# Antibody variants against a bacterial AsnC/Lrp protein

The target is a bacterial transcription regulator AsnC/Lrp ligand binding domain-containing protein.

Target sequence: MPISAYVFIECTAGTARDVAKEASQIKGVKRANSTTGPYDVIVLVEAPDINILGDFIVTKIQGLSGVLRTQTNVIVD

Starting antibody Fv, numbered sequentially along each chain: VH: QVQLVQSGAEVKKPGASVKVSCKAFGYTFTKYFMHWVRQAPGQGLEWVGWIFPGDGDTRYAQKFQGRVTMTRDTSISTAYMELSRLRSDDTAVYYCARPGPNNKLADFAYWGQGTMVTVSS VL: DIQMTQSPSSVSASVGDRVTIACQASQSVRGFVNWYQQRPGKAPQLLIYKASTLQSGVPSRFSGSGSGTDFTLTINSLQPEDFATYYCQQYKKTPYTFGGGTKLEIK

Folding the sequences together gives this model.
């Protein structure tokens, strides 16, 4: 069964829209939006398992220009 | 430590295809983008595209869309770039390149030695 | 596509000189610019990433500056090994385009 997660992204100043756009193009990303609040971008991801999520999808997000930190919260239902 | 070793020089005729390989050593192949960059003789650098070896995801410069295919074999830590319908202006050195650890996208800290592809009749 | 325009295309200088190379983007790339050095017959080597951060092992005589559209690579007190071709590259978005290069030659 596939798993879903929210990836919360903290970005360098002025990069949130670019990060959201680039993240939305990554295989496994369902939505990516810049947001108000303590995080700058929130990404909804779907992966076949936790290892694919962490090793590939989150890794690619962390590589985007402007990404400072990420926090992944797996959806458990 | 990190090393990228490319396949040898190729001579091709117009209309043919070429497939260049890049074998990765010294790091987890599936966790870093692999880029391809070419350089025509006496000319500058041109980005061709990337592959993410973990899931095979790719992105190509529009100029090459429809002619380039990037693949990988994770069992031997090797990336491939195939360019089809070759023409003389595809003559170039083709490099594979990997991002550095501090920015995992496009700060190409590690380069292969380059593969000369010559397209001539 | 984001065009990267490098100037000058070549420069002649002497050992000990200070050289400045400019790179201009056709639209803002914020700070997402790298600089590479390429010696003849060799693969490029990363000098600077994120406009101003020195890659590990690069001598401190190299520095980068700029933000938005205008970027500069500066080489203080040129050494014999610095005679090479230099490229800027933007990595804000694909395709990750390079400048046309600046050939630094001995005077």
């Amino acid at each position: 069964m596939p798993i879903s997660a929210y990836v919360f992204i903290e970005c360098t100043a002025g990069t949130a829209r670019d990060v959201a756009k680039e993240a939305s193009q990554i295989k496994g990303v369902k939505r990516a939006n810049s947001t108000t609040g303590p995080y700058d971008v929130i990404v909804l991801v779907e992966a076949p398992d936790i290892n694919i999520l962490g090793d590939f999808i989150v890794t690619k997000i962390q590589g985007l220009s402007g990404v400072l930190r990420t926090q992944t919260n797996v959806i458990v239902d | 430590q990190v090393q990228l070793v490319q396949s040898g020089a190729e001579v091709k005729k117009p209309g043919a295809s070429v497939k260049v390989s890049c074998k990765a050593f010294g790091y987890t192949f599936t966790k870093y983008f692999m880029h391809w960059v070419r350089q025509a003789p006496g000319q500058g650098l041109e980005w061709v595209g990337w592959i993410f070896p973990g899931d095979g995801d790719t992105r190509y410069a529009q100029k090459f869309q429809g002619r380039v295919t990037m693949t990988r074999d994770t069992s031997i830590s090797t990336a491939y770039m195939e360019l089809s319908r070759l023409r003389s202006d595809d003559t170039a050195v083709y490099y594979c390149a990997r991002p550095g650890p501090n920015n995992k996208l496009a700060d190409f800290a590690y380069w292969g030695q380059g593969t000369m592809v010559t397209v001539s009749s | 596509d984001i065009q990267m325009t490098q100037s000058p295309s070549s420069v002649s200088a002497s050992v000990g000189d200070r050289v400045t190379i400019a790179c201009q983007a056709s639209q803002s790339v914020r700070g997402f610019v790298n600089w590479y050095q390429q010696r003849p017959g060799k693969a490029p080597q990363l000098l600077i990433y994120k406009a101003s951060t020195l890659q590990s092992g690069v001598p401190s005589r190299f520095s980068g500056s700029g933000s938005g559209t205008d970027f500069t690579l500066t080489i203080n007190s040129l050494q014999p090994e610095d005679f090479a071709t230099y490229y800027c590259q933007q990595y804000k978005k694909t395709p990750y385009t390079f400048g046309g290069g600046t050939k630094l030659e001995i005077k």

All structures and binding outcomes here are computed predictions, not laboratory measurements.

## 1. What does light R30L do in CDR-L1?

Result: The variant is predicted to bind far more tightly than the starting design. It becomes the template, the best design so far and the basis for the next mutation.

With light Arg30, the antibody cannot be placed reliably on the target. With leucine it can, although light Leu30 only grazes target loop residues Ala13, Gly14 and Thr15. So little contact hardly explains the gain, which may owe more to removing a long, charged side chain near this uncharged stretch.

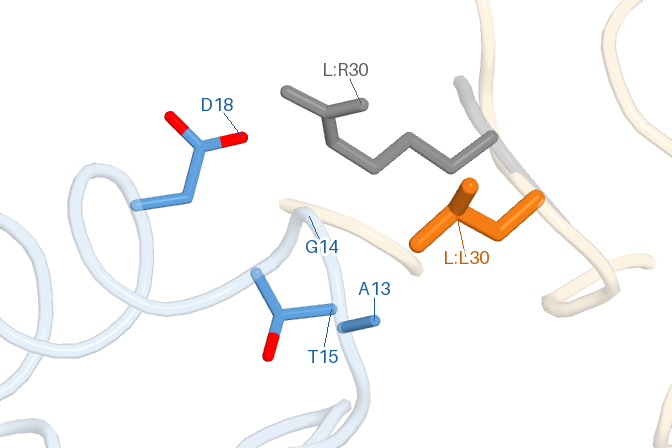
Light R30L beside target Ala13, Gly14, Thr15 and Asp18, with the old side chain gray, the new one orange and target residues blue. Dashes in these pictures mark polar contacts in a single prediction; some don't hold up in repeat predictions, and the text doesn't count them.

## 2. How does heavy N103P in CDR-H3 fare?

Result: This mutation is expected to hurt badly, and the template keeps asparagine.

Heavy Asn103 has no lasting contact with the target, yet proline leaves the binding mode uncertain. No direct contact explains this, though proline restricts the backbone and may change the loop's shape.

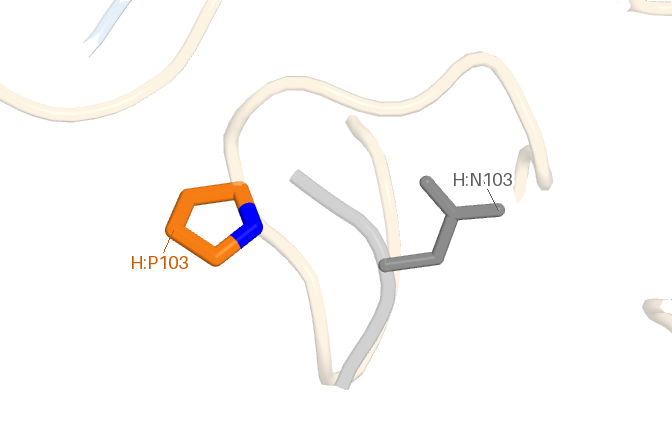
Heavy N103P, with the variant overlaid on the template's pose and no target residue near enough to show.

## 3. What follows from light F32H in CDR-L1?

Result: Histidine is predicted to be strongly deleterious and is not kept.

Light Phe32 rests against target loop residues Ser65 and Gly66, whereas the variant has no dependable placement. Glycine leaves the backbone accessible to a flat ring, and the smaller, more polar histidine probably covers this surface less well.

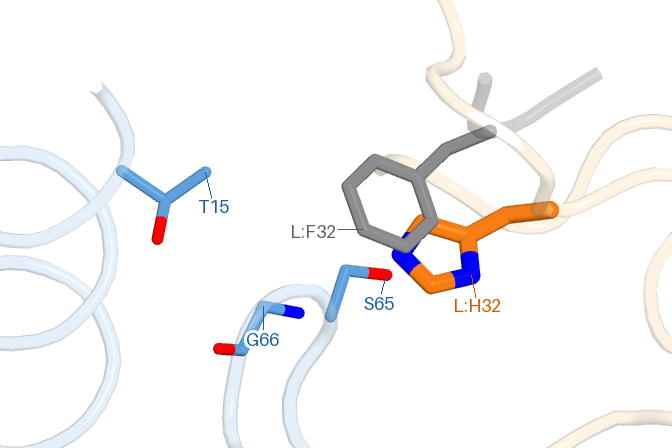
Light F32H with target Thr15, Ser65 and Gly66.

## 4. What is the effect of heavy G54M in CDR-H2?

Result: The variant is predicted to bind much more weakly, so glycine stays.

Heavy Gly54 just brushes Phe56 on a target helix. Methionine could in principle pack against that ring, but the modelled complex becomes unreliable. There may be too little room for a side chain, or the loop may need glycine's backbone freedom.

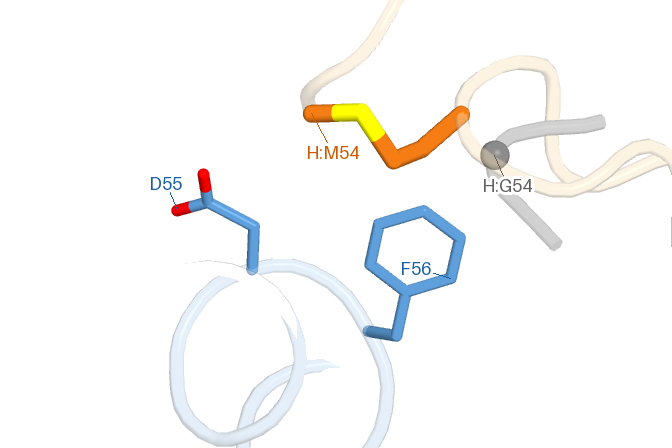
Heavy G54M near target Asp55 and Phe56.

## 5. How does light K92P in CDR-L3 compare with the template?

Result: It is expected to hurt severely and is set aside.

Light Lys92 forms a salt bridge with Asp18 on a target helix, and with proline no convincing pose emerges. Proline both removes the positive charge and constrains the backbone, so either change could be responsible.

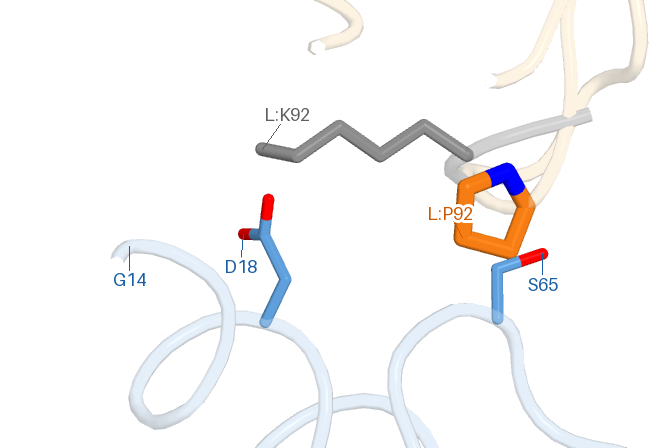
Light K92P overlaid on the template's pose, with target Gly14, Asp18 and Ser65.

## 6. What happens with heavy D55E in CDR-H2?

Result: Glutamate is predicted to be highly deleterious, leaving the template unchanged.

Heavy Asp55 forms a salt bridge with target Lys60, lies against target Phe56 and uses its own backbone to hydrogen-bond to target Lys27. The variant cannot be positioned with confidence. Since glutamate keeps the charge, its extra methylene group is the likely problem, suggesting a closely fitted site.

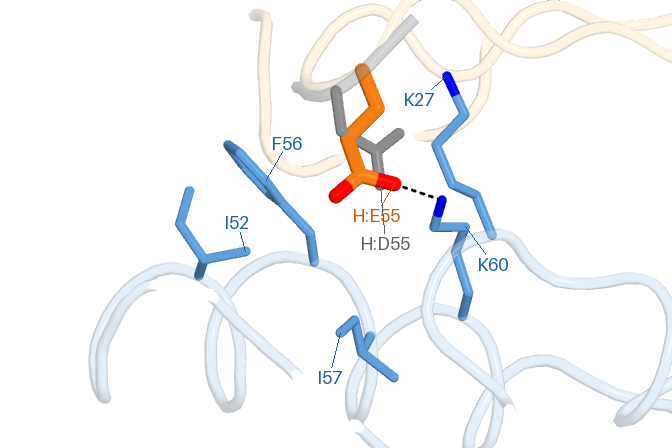
Heavy D55E among target residues including Lys27, Phe56 and Lys60.

## 7. What does heavy F52T change in CDR-H2?

Result: The antibody is predicted to bind far more weakly, and phenylalanine is retained.

Heavy Phe52 lies across target helix residues Phe56, Thr59 and Lys60. Threonine still meets Phe56 and Lys60 and adds a hydrogen bond to the latter, but it loses Thr59 and the pose shifts.

Heavy Phe33 now reaches target Phe56 and Thr59, and heavy Trp50 reaches target Lys60. Meanwhile, heavy Asp55 leaves target Phe56, heavy Asp57 loses its hydrogen bond to the target Lys27 backbone, and heavy Arg59 loses its salt bridge with target Glu22. The new contacts apparently cannot replace the arrangement that the large ring supports.

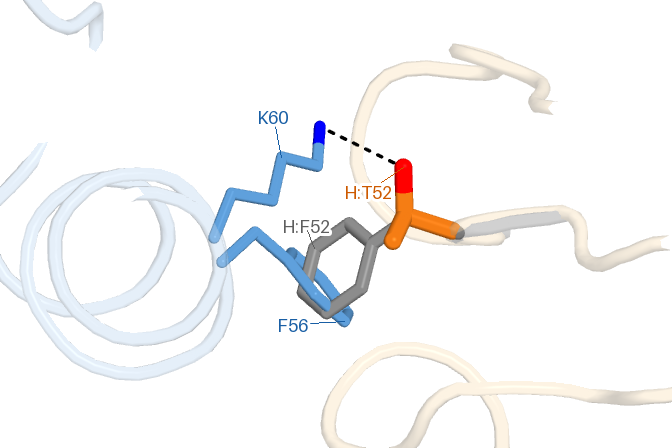
Heavy F52T with target Phe56 and Lys60, the template overlaid on the variant's pose.

## 8. How does heavy A106Q in CDR-H3 fare?

Result: This mutation is predicted to be beneficial and joins light R30L in the template.

Heavy Ala106 makes no consistent contact, while glutamine hydrogen-bonds to the backbone of target Gly63. Its longer side chain and amide tip plausibly reach a polar group that alanine cannot use. That appears to outweigh the lost packing between heavy Leu105 and target Leu64.

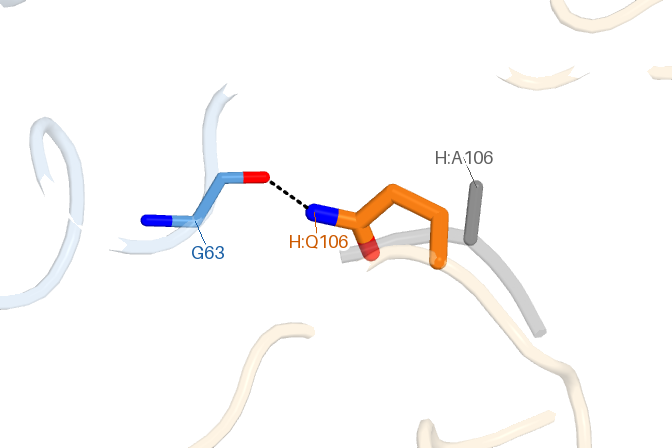
Heavy A106Q beside target Gly63.

## 9. What follows from heavy D57N in CDR-H2?

Result: Asparagine is expected to hurt greatly and is not carried forward.

Heavy Asp57 sits against target Lys27 and Lys60, hydrogen-bonding to the backbone of the first and forming a salt bridge with the second. With asparagine, the pose is unresolved. The two side chains are similar in size and both form hydrogen bonds, which suggests that the negative charge matters between these lysines.

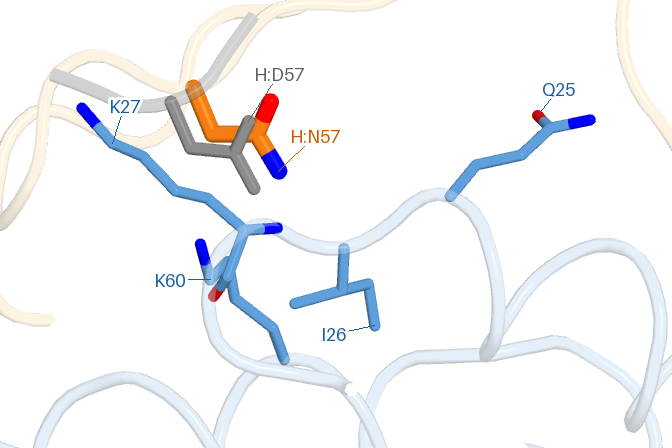
Heavy D57N with target Gln25, Ile26, Lys27 and Lys60.

## 10. What is the effect of light Y91L in CDR-L3?

Result: The mutation is predicted to be neutral, and the template keeps tyrosine.

Light Tyr91 hydrogen-bonds to target Ser65 through its own backbone, and leucine does the same. That bond does not involve the ring, which probably explains the tolerance.

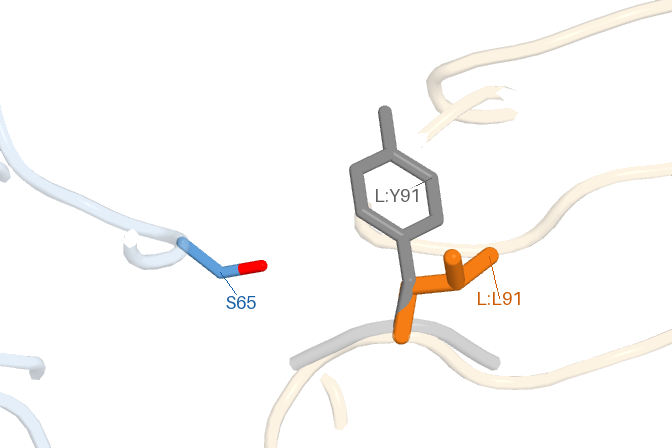
Light Y91L beside target Ser65.

## 11. What does heavy N103P in CDR-H3 do on the current template?

Result: Here it is expected to help, and the template now carries it alongside light R30L and heavy A106Q.

Heavy Asn103 still has no persistent contact, while proline lightly touches target Gln62 and Gly63. The same mutation is predicted to be strongly deleterious in variant 2, and the only difference is heavy A106Q. Perhaps glutamine anchors the loop in a shape that proline can then stiffen, since the faint new contacts alone explain little.

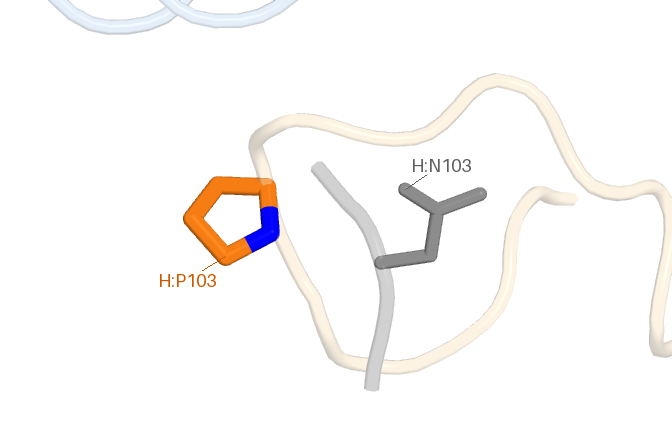
Heavy N103P, with the previous template overlaid on the variant's pose and no target residue near enough to show.

## 12. What happens with heavy K104V in CDR-H3?

Result: The variant is predicted to bind much more weakly and is dropped.

Heavy Lys104 hydrogen-bonds to the backbone of Leu68 on a target strand. With valine, no trustworthy arrangement of the complex appears. Its short, branched side chain has neither lysine's reach nor a hydrogen-bond donor, so the loop probably loses an anchor.

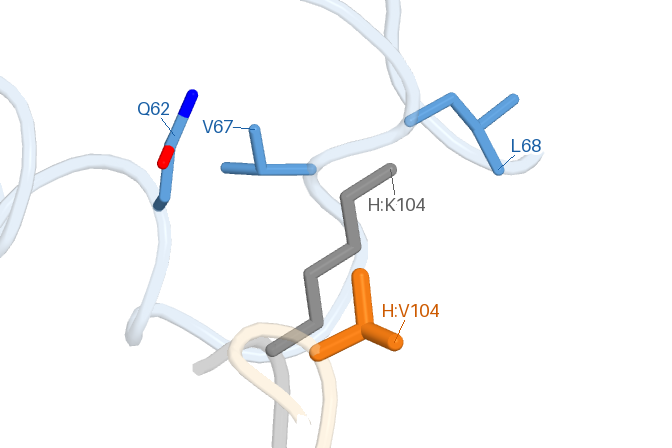
Heavy K104V overlaid on the template's pose, with target Gln62, Val67 and Leu68.

## 13. How does heavy D57E in CDR-H2 compare with the template?

Result: Glutamate is predicted to be strongly deleterious, so aspartate remains.

Like aspartate, heavy Glu57 bonds to the target Lys27 backbone and pairs with the charge of target Lys60, but its packing moves from Lys27 and Lys60 to target Ile26 and Lys27. Heavy Pro103 gains a backbone-to-backbone hydrogen bond with target Gly63.

However, heavy Arg59 stops packing against target Gln25, light Lys93 loses its salt bridge with target Asp18, and the light Thr94 backbone loses its hydrogen bond to target Glu22. The longer side chain seems to preserve its own bonds at the expense of contacts along that helix.

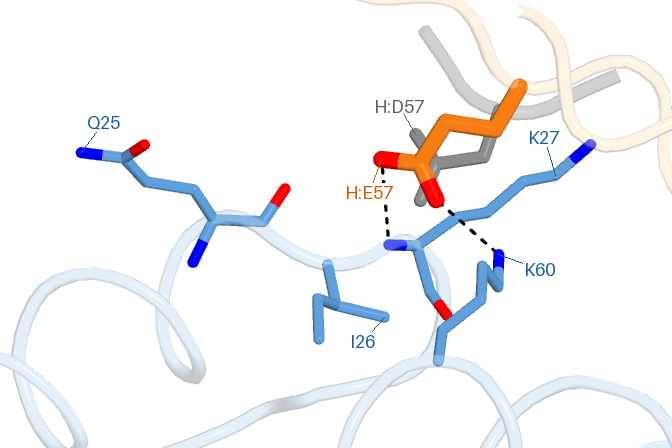
Heavy D57E among target Gln25, Ile26, Lys27 and Lys60.

## 14. What does heavy D57G change in CDR-H2?

Result: This mutation is expected to hurt badly, and the template stands.

Glycine removes the side chain that engages target Lys27 and Lys60, and the antibody's placement becomes uncertain. Together with asparagine and glutamate, it suggests that this position needs both a negative charge and aspartate's particular length.

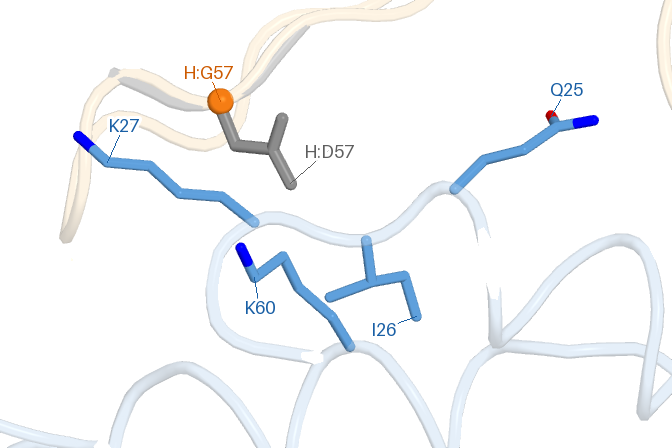
Heavy D57G overlaid on the template's pose, with target Gln25, Ile26, Lys27 and Lys60.

## 15. How does heavy F33L in CDR-H1 fare?

Result: With leucine the antibody is predicted to bind more weakly, so the mutation is not adopted.

Heavy Phe33 presses against target Lys60. Leucine makes no stable contact, and heavy Asp57 also stops packing against that lysine. The broad ring may hold the lysine's hydrocarbon stem in position in a way that leucine cannot.

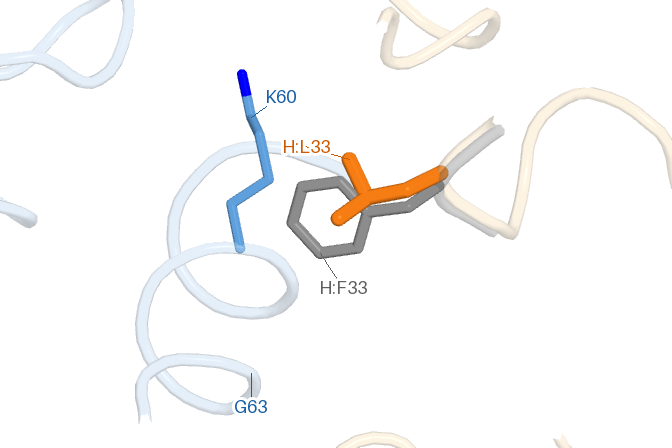
Heavy F33L with target Lys60 and Gly63.

## 16. What follows from heavy R59Y in CDR-H2?

Result: Tyrosine is predicted to be deleterious, and arginine stays.

Heavy Arg59 forms a salt bridge with target Glu22 and hydrogen-bonds to its backbone. It also lies against and hydrogen-bonds to target Gln25 on the same helix. Tyrosine keeps only the packing against Gln25, so the missing charge and polar bonds probably account for the decline.

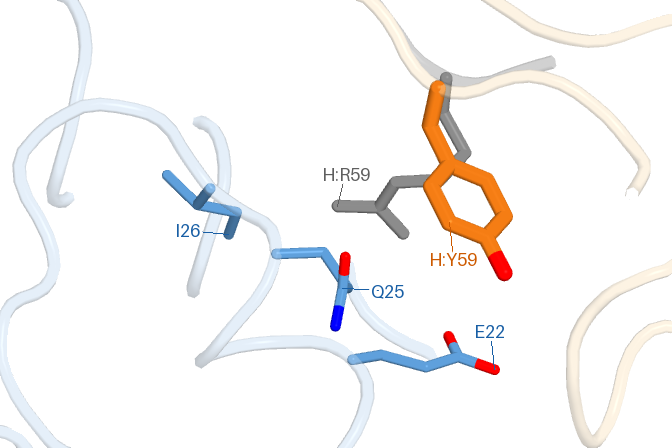
Heavy R59Y near target Glu22, Gln25 and Ile26.

## Which design comes out best?

The best design combines light R30L, heavy A106Q and heavy N103P. It is predicted to bind far more tightly than the starting design, and its interface is modelled with confidence.

Final sequence: VH: QVQLVQSGAEVKKPGASVKVSCKAFGYTFTKYFMHWVRQAPGQGLEWVGWIFPGDGDTRYAQKFQGRVTMTRDTSISTAYMELSRLRSDDTAVYYCARPGPNPKLQDFAYWGQGTMVTVSS VL: DIQMTQSPSSVSASVGDRVTIACQASQSVLGFVNWYQQRPGKAPQLLIYKASTLQSGVPSRFSGSGSGTDFTLTINSLQPEDFATYYCQQYKKTPYTFGGGTKLEIK

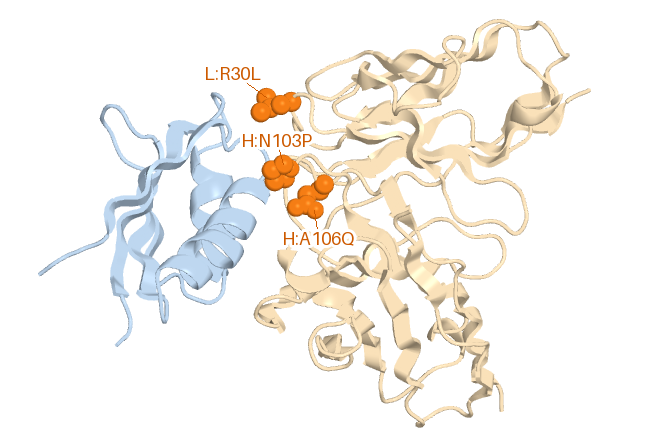
The whole final complex, with the target pale blue, the antibody pale orange and side chains that differ from the start as orange spheres.

## What does this target want from a binder?

Around target Phe56, Thr59 and Lys60, the predictions favor aromatic rings at heavy Phe33 and Phe52. They also favor short acidic side chains at heavy Asp55 and Asp57, which engage target Lys27 and Lys60.

The target's acidic Asp18 and Glu22 suit positive partners: light Lys92 and Lys93 for the former and heavy Arg59 for the latter, with light Thr94 adding hydrogen bonds to Glu22. The backbone at target Gly63 and Leu68 suits long hydrogen-bonding side chains, heavy Gln106 and Lys104 respectively, while light Phe32 covers target Ser65 and Gly66.

At the fringe, the predictions prefer leucine to arginine at light position 30, and favor heavy Pro103 only with heavy Gln106 present. Light position 91, which bonds through its backbone, accepts tyrosine or leucine.

The predictions argue against shrinking the contacting phenylalanines, lengthening either aspartate, replacing the interface charges with neutral residues, or adding bulk at heavy Gly54.